The binder covers a surface made of a short helix with exposed hydrophobic side chains, the glycine-rich loop leading into it, and a neighbouring strand and turn. This surface belongs to a bacterial protein annotated as an MFS transporter permease, of which the sequence here may be one domain.

Target: MNTDSNDARSENPEVVIPKEKAVFRLDANGCWHNQGGRFRNKKIIDFFHASIRKDARGYFLRQNRGNCVERVYFPYEDTALFVFNVIPGTPLELVLNTGKRLPLEPRKLFVQNDSLYVADGEQRVKFTERSLMAISGLMTFENENYFITQAGRKYPIAKR

Starting minibinder, 76 residues: GKVYIDDDGNLVIIDEDGNVYKKPASEIDEDFFLPEDVLDLKELLKNSDVYVEKDDDIYTIYFLTSSGVIYILLVR

The predicted pose of the binder on its target:
Amino acid sequence: MNTDSNDARSENPEVVIPKEKAVFRLDANGCWHNQGGRFRNKKIIDFFHASIRKDARGYFLRQNRGNCVERVYFPYEDTALFVFNVIPGTPLELVLNTGKRLPLEPRKLFVQNDSLYVADGEQRVKFTERSLMAISGLMTFENENYFITQAGRKYPIAKR
Amino acid sequence: GKVYIDDDGNLVIIDEDGNVYKKPASEIDEDFFLPEDVLDLKELLKNSDVYVEKDDDIYTIYFLTSSGVIYILLVR
């Protein structure tokens, strides 16, 4: 749609690195891997997550190499976006792996294949086990449906 | 861990257990984070924060440059 979907007045050319050439992948639990195994260094992990962007072709890591900007598309198992932390408040604030913050809107939650997600526009954002545990005290399960309570109101969580 | 190029042109990796990997840099078959056309290892080491992970017989070396670019080198 809009002219500068890539933000920018960037003066450097963009280089597309197709998914088939990526030497890393993102698993269903939000962990990065290469041929040597799972990434363990926190600074590298944080930097990978913070670099995730999306366009019409999919999810990519954006890297500024000084003389160009690379879009490195990568394989992922379920979602590329995750809720990593939940900050108390009214409403609760969700902190994504990318650093983006979203208010918790119960109507945007859904359960699929025993995992919890939140919709952010057309994007699926998956709760990790840790972030799910952080909100589990607000959730109930009744008549095979999940519910969440926020600000004194109880909302059903959609099944998809 | 510690990673450098020695005076003879070898890539040297010293892990936290004191084990030493040493191989001429010209002989390393590298899997870099794309694009593959970039790399003078000595310059990359000079200009990057470097992190080393070992699993089995594979070292994974991450380079985080000051401009925010990440390169990955896998060495066996």

All structures and effects on binding described here are computational predictions, not experimental measurements.

At the start, the binder's Y51, Y62, L64 and I70 rest against the target's helix, which bears I44, F47 and F48. The binder's E53 hydrogen-bonds to the backbone of the target's R40 and N41, while its V69 lies against the target's N64 and R65. Each step makes replacements in the reference, the best design so far, and is compared with it.

What happens when the starting binder takes T60→S + V69→G? It is predicted to bind much more tightly and becomes the reference. On the binder's fifth strand, T60 only grazes the target, whereas serine hydrogen-bonds to the target's N34. On the sixth, glycine gives up valine's packing against the target's N64 and R65, perhaps letting the backbones approach. The binder's D55 gains a salt bridge to the target's R40, while its D37 loses one to R65. Neither replacement can be credited alone.

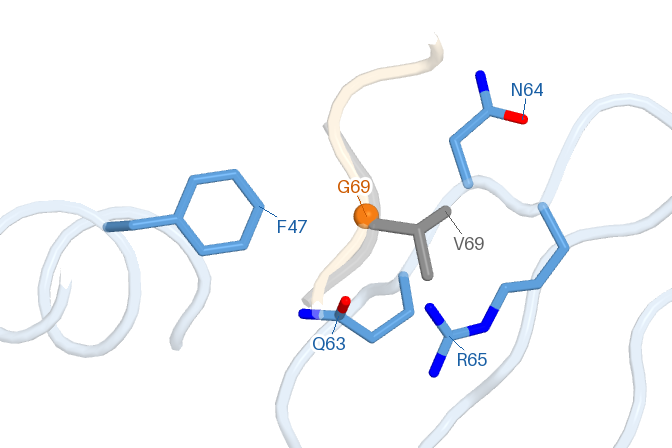
V69→G beside the target's F47, Q63, N64 and R65, with the old side chain gray, the new one orange and target residues blue. The close-ups each come from a single predicted structure, whose polar contacts are dashed; the discussion ignores those that don't recur across predictions.

How does Y51→H + I58→Q + S67→T + G68→W fare? The modelled interface deteriorates sharply, and no reliable pose emerges. In the reference, Y51 covers the target's N41, K43 and I44, I58 touches G36, and S67 bonds to the backbone of N64. Tryptophan may be too bulky for the place G68 occupies near the target's F47, but any of the four could contribute.

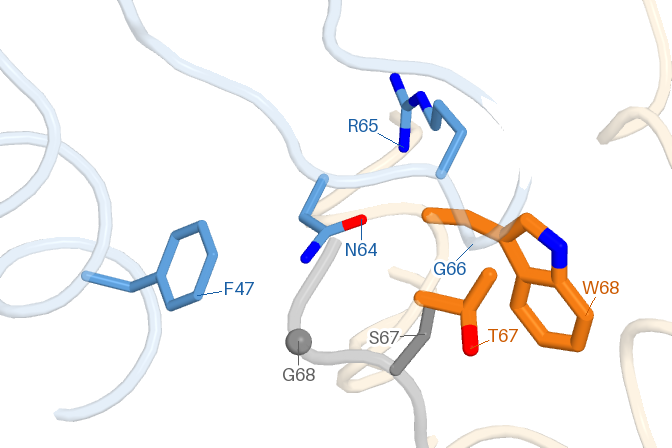
G68→W and S67→T near the target's F47, N64, R65 and G66, with the variant laid onto the earlier pose.

What about L34→Q + I72→T? This pair is expected to reduce affinity. The binder's loop residue 34, previously just brushing the target, now reaches V23 as glutamine. Meanwhile, strand residue 72 loses its own contact with the target's V23 on becoming smaller and more polar. The exchange may be an uneven one.

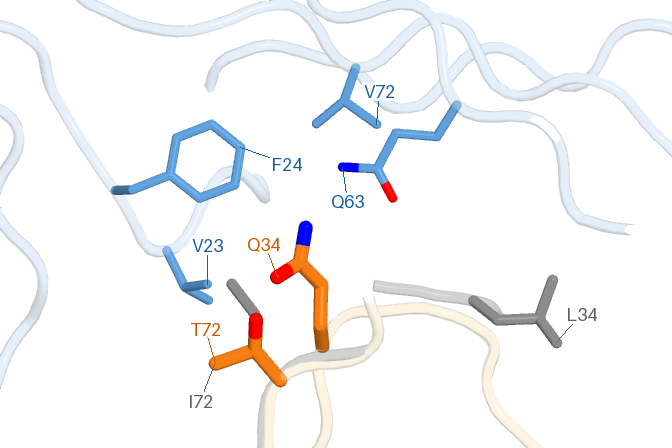
L34→Q and I72→T near the target's V23, F24, Q63 and V72, with the old binder laid onto the new pose.

Where does G69→A + I72→V lead? To a large predicted loss. Alanine touches the target's R65, which glycine scarcely does, while the shorter valine loses I72's contact with V23. A methyl group at position 69 might hold the two backbones apart, though the effects are not separated.

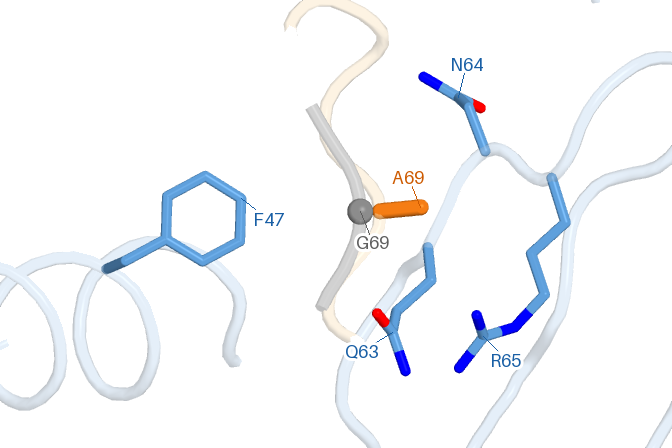
G69→A beside the target's F47, Q63, N64 and R65.

What comes of P35→A + D55→E + Y71→L + L74→P? The variant is expected to be a far weaker binder, and cannot be placed with confidence. The old residues all touch the target: P35 at I17 and E70, D55 at G36 and R40, Y71 at R65, and L74 at N34 and Q35. Proline lacks a backbone NH and may disturb the last strand.

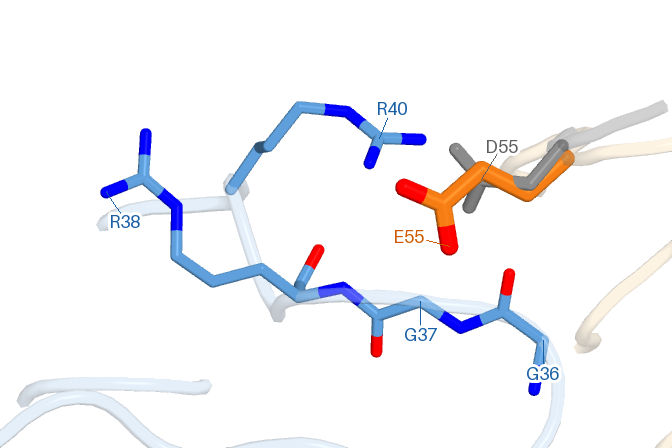
D55→E near the target's G36, G37, R38 and R40, with the variant laid onto the earlier pose.

How does the binder respond to D31→N + F33→A + S60→E + I70→L? It is predicted to bind far more weakly, with no dependable pose. D31 hardly meets the target, but F33 nestles among its F24, F48, L61, Q63 and V72, a space alanine could not fill. Glutamate is much longer than the serine that bonds to the target's N34, and leucine reshapes the side chain facing I44, F47 and F48.

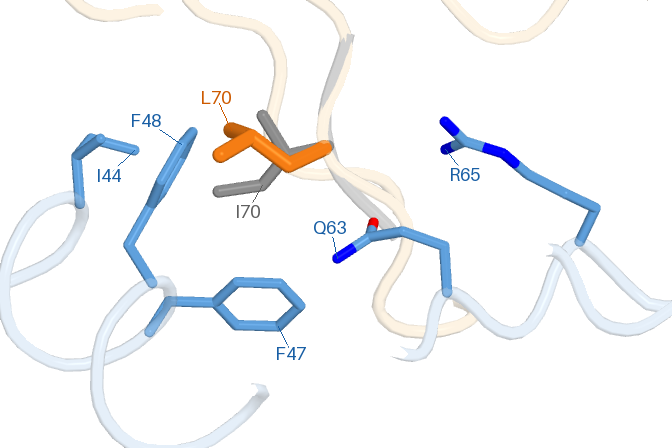
I70→L near the target's I44, F47, F48, Q63 and R65, with the variant laid onto the earlier pose.

What is the effect of L34→Q + E53→D + D55→N + I61→V? These replacements are expected to enhance affinity, and all four enter the reference. On the fourth strand, D53 keeps glutamate's bonds to the backbone of the target's R40 and N41. N55 trades the salt bridge with R40 for a hydrogen bond, also bonding to the backbone of R38 and touching G37. An amide both donates and accepts hydrogen bonds, which plausibly suits this exposed loop. Q34 again reaches the target's V23, and position 61 has no lasting contact either way. The binder's K54 loses its backbone bond to R40.

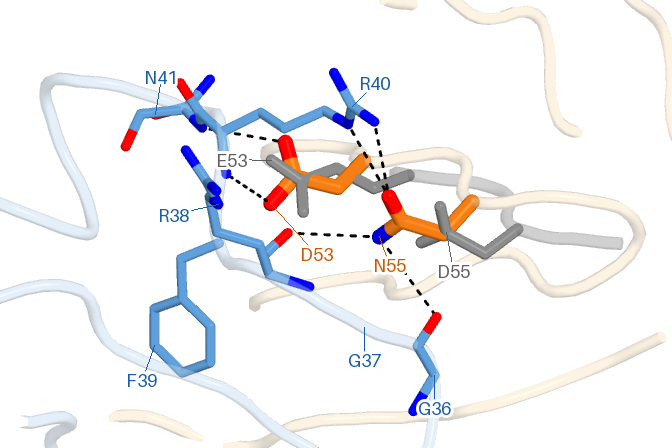
E53→D and D55→N along the target's loop from G36 to N41.

What does E36→Y + S67→E do? Predicted affinity is essentially unchanged, so the reference stays. Tyrosine drops the salt bridge from the binder's E36 to the target's K21. Glutamate rests against the target's N64 and G66 in place of serine's hydrogen bond. Either these loop contacts matter little or the changes offset each other.

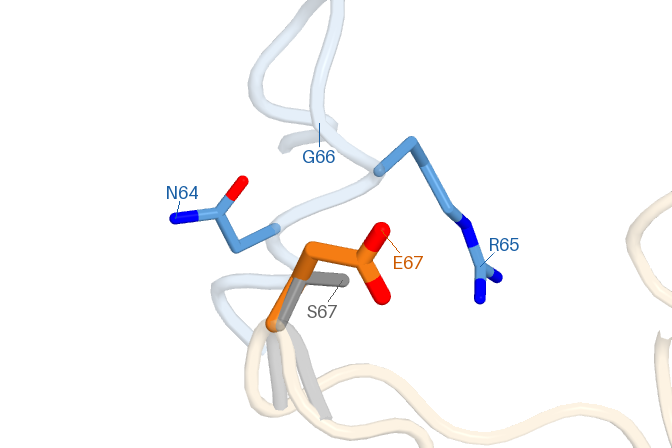
S67→E beside the target's N64, R65 and G66.

And E36→K + S67→A + I72→R + L74→N? The predicted loss is severe, and the pose becomes uncertain. Lysine puts a positive charge where E36 pairs with the target's K21, alanine removes S67's hydroxyl, and asparagine replaces a leucine lying on Q35. Arginine may also be ill suited to strand position 72, close to the target's F24 and F48.

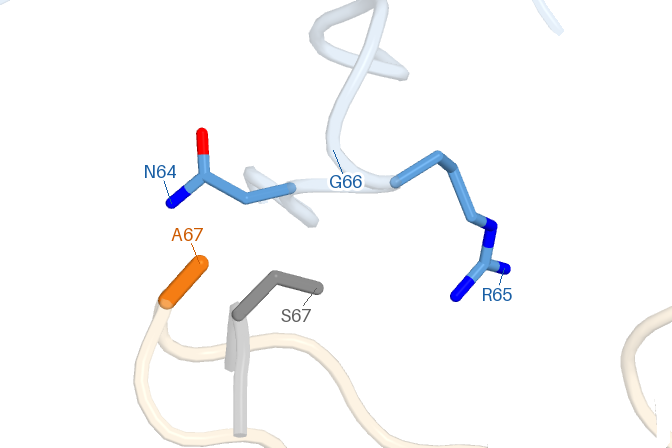
S67→A beside the target's N64, R65 and G66.

How does Q34→Y + I58→H + S67→N + G68→D compare? It is predicted to bind about as well as the reference, which is retained. Y34 adds the target's F24 to the V23 contact, H58 still touches G36, N67 leans on N64 without serine's bond, and D68 reaches F47. The binder's N55 loses its contacts with G37 and R38, so gains and losses may cancel.

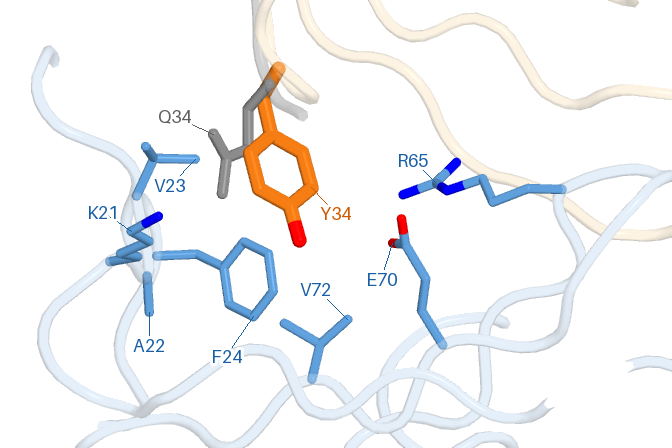
Q34→Y near the target's V23, F24 and R65.

What follows from D53→S + Y62→H? A much weaker binder is expected. Serine loses aspartate's bonds to the backbone of the target's R40 and N41, and the nearby N55 loses its bonds to R38 and R40. Histidine still touches the target's F39 and I44 but lacks Y62's bond to N34. The loss of so much loop anchoring suggests that position 53 needs a carboxylate, although the histidine may share responsibility.

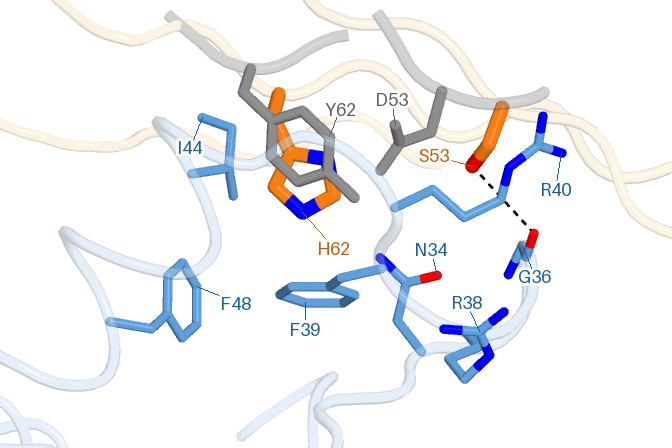
Y62→H and D53→S near the target's N34, F39, R40 and I44.

What if the reference takes N55→D + I72→M? The modelled interface deteriorates. Aspartate restores the salt bridge to the target's R40 but gives up asparagine's contacts with G36, G37 and the backbone of R38. Methionine gains contact with the target's F24. This hints that fitting the loop is worth more than pairing charges.

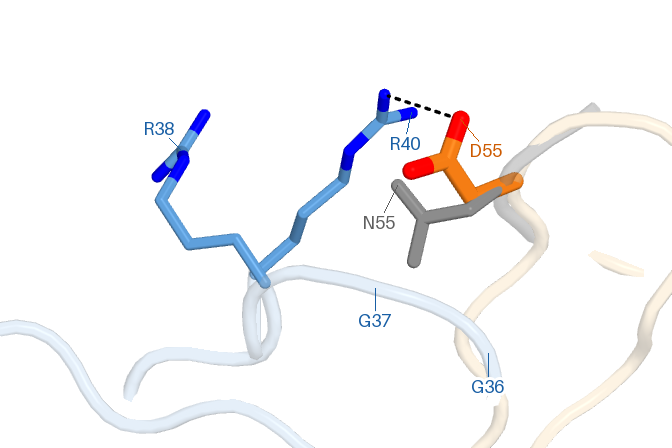
N55→D beside the target's G36, G37, R38 and R40.

How about N55→L + S67→Y? This is expected to reduce affinity greatly. Leucine is similar to asparagine in size, but its side chain cannot hydrogen-bond and only skims the target's loop. Tyrosine spreads over the target's N64, R65 and G66 while losing serine's bond. Since other variants lose that bond at little cost, the leucine seems the likelier cause.

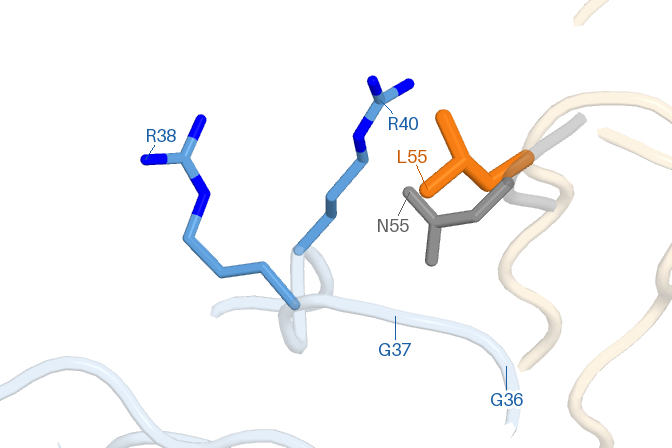
N55→L beside the target's G36, G37, R38 and R40.

What does Y62→M + L74→Q bring? A large predicted loss, without a trustworthy pose. Y62 offers a ring to the target's F39 and I44 and a hydrogen bond to N34, which flexible methionine would struggle to match. Glutamine also makes the binder's contact with the target's Q35 more polar.

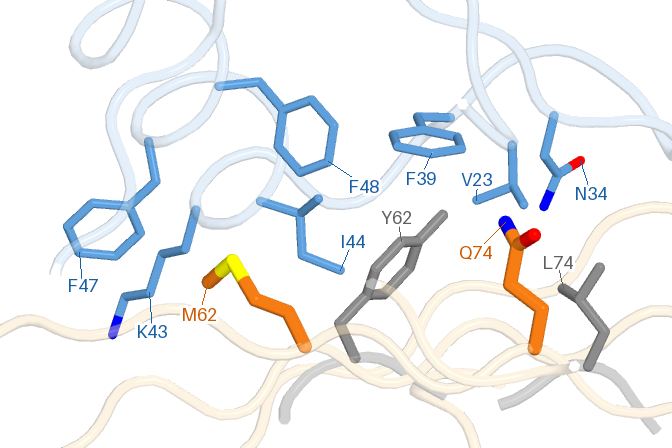
Y62→M and L74→Q near the target's N34, F39, I44 and F48.

Where does I28→D + P35→N + K54→P + L74→K leave the design? It is predicted to bind much more weakly, and the model cannot settle on a pose. Of the old residues, only L74 has a firm contact, with the target's Q35. Proline in the fourth strand, between the binder's D53 and N55, could distort both anchors, while aspartate at position 28 might unsettle the fold.

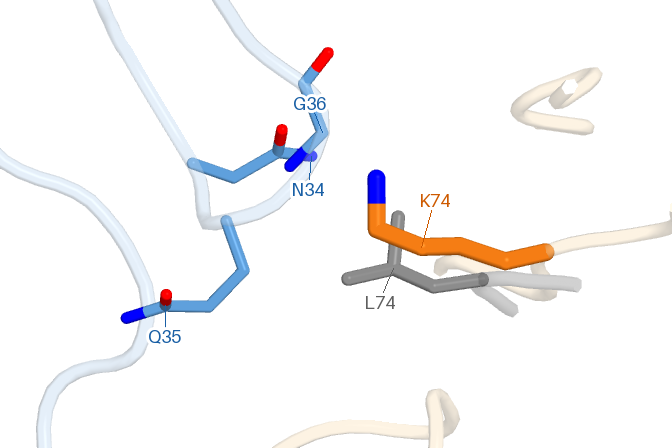
L74→K beside the target's N34, Q35 and G36.

What is the result of L64→A + Y71→H? The variant is expected to be a weaker binder. Alanine no longer reaches the target's F47, whereas histidine, like tyrosine, lies against R65. Lost hydrophobic cover on F47 is the more visible explanation.

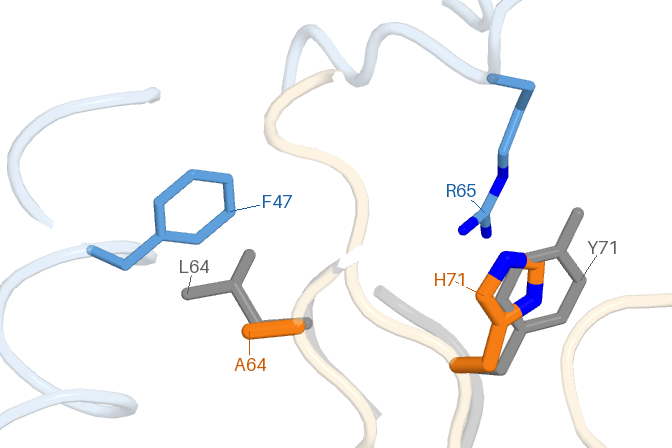
Y71→H and L64→A beside the target's F47 and R65.

How does Q34→N + G69→I turn out? It is expected to lower affinity. The shorter asparagine loses the target's V23. Isoleucine packs against N64 and R65, but G69's backbone bond to N64 disappears, as does the one from the binder's I70 to R65. New side-chain bonds to R65 from the binder's D37 and Y71 apparently do not compensate. As with valine and alanine, a side chain here may obstruct backbone pairing.

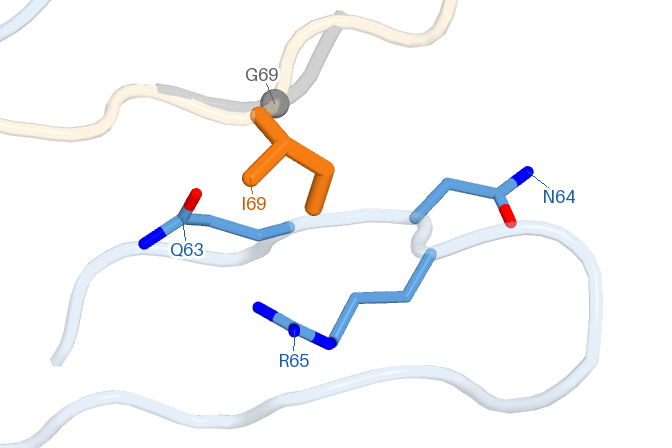
G69→I beside the target's Q63, N64 and R65.

What happens with Q34→T + Y71→L? The modelled interface deteriorates greatly. Threonine swaps contact with the target's V23 for a hydrogen bond to R65, and leucine still touches R65. An aromatic ring may suit arginine's flat guanidinium group better, but the contacts do not explain a loss this large.

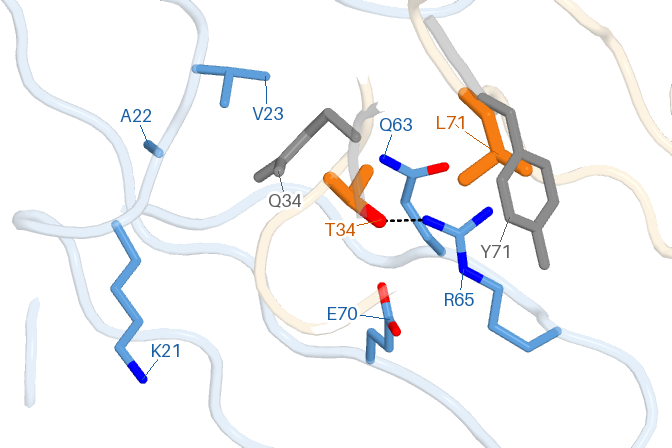
Q34→T and Y71→L near the target's V23, Q63, R65 and E70.

What does I70→V + I72→T give? This design is predicted to bind more tightly and becomes the reference. Valine preserves the packing on the target's F47 and F48 and the backbone bonds to Q63 and R65. Position 72 is only marginally in contact before and after. Both residues remain β-branched, which suits a strand, but the contacts offer no clear reason for the gain. I72→T accompanied a predicted loss earlier, so its value may depend on its surroundings.

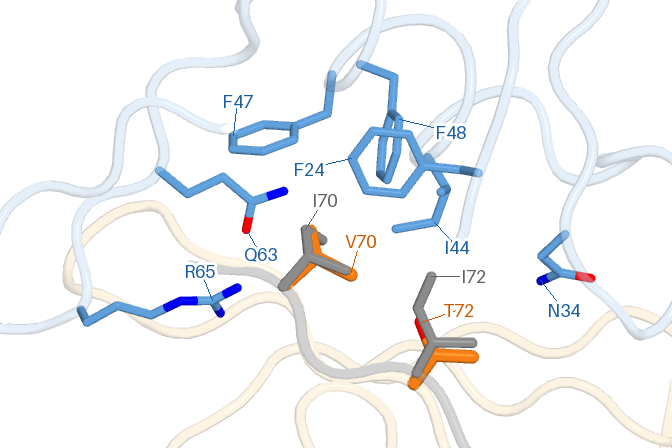
I70→V and I72→T near the target's N34, F47, F48, Q63 and R65.

That design is the best overall, with a confidently modelled interface and far stronger predicted binding than the start. It carries L34→Q + E53→D + D55→N + T60→S + I61→V + V69→G + I70→V + I72→T.

Final binder: GKVYIDDDGNLVIIDEDGNVYKKPASEIDEDFFQPEDVLDLKELLKNSDVYVDKNDDIYSVYFLTSSGGVYTLLVR

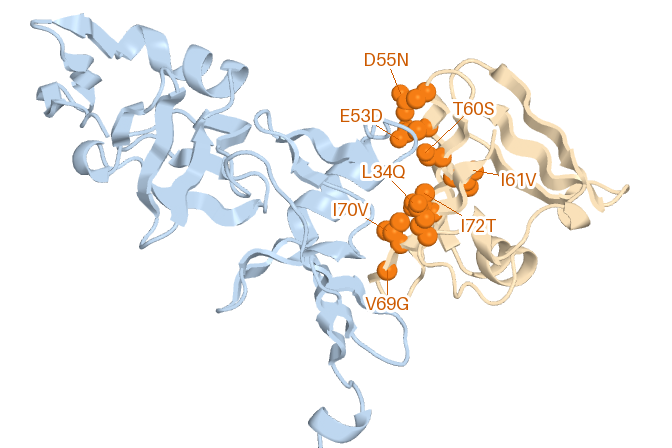
The final complex, with the target pale blue, the binder pale orange and side chains that differ from the start shown as orange spheres.

What does this target want from a binder? Because the replacements come in groups, each preference is an inference. Over the target's F39, I44, F47 and F48, the predictions favor hydrophobic cover: tyrosines at binder positions 51 and 62, leucine at 64 and a compact, branched valine at 70. Along the target's loop from G36 to N41, they favor short polar side chains that bond to the backbone, with aspartate at 53 and asparagine at 55. Beside the target's Q63, N64 and R65, they favor close backbone pairing, with glycine at binder position 69 and tyrosine at 71 lying on R65.

Binder position 67 appears fairly tolerant, and position 34 can reach the target's V23 as glutamine or tyrosine. The predictions argue against a side chain at 69, a hydrophobic residue at 55, shrinking F33 or L64, replacing L74 with a polar residue, and putting proline in the contacting strands. They also give no reason to gain a salt bridge at the expense of hydrogen bonds to the target's backbone.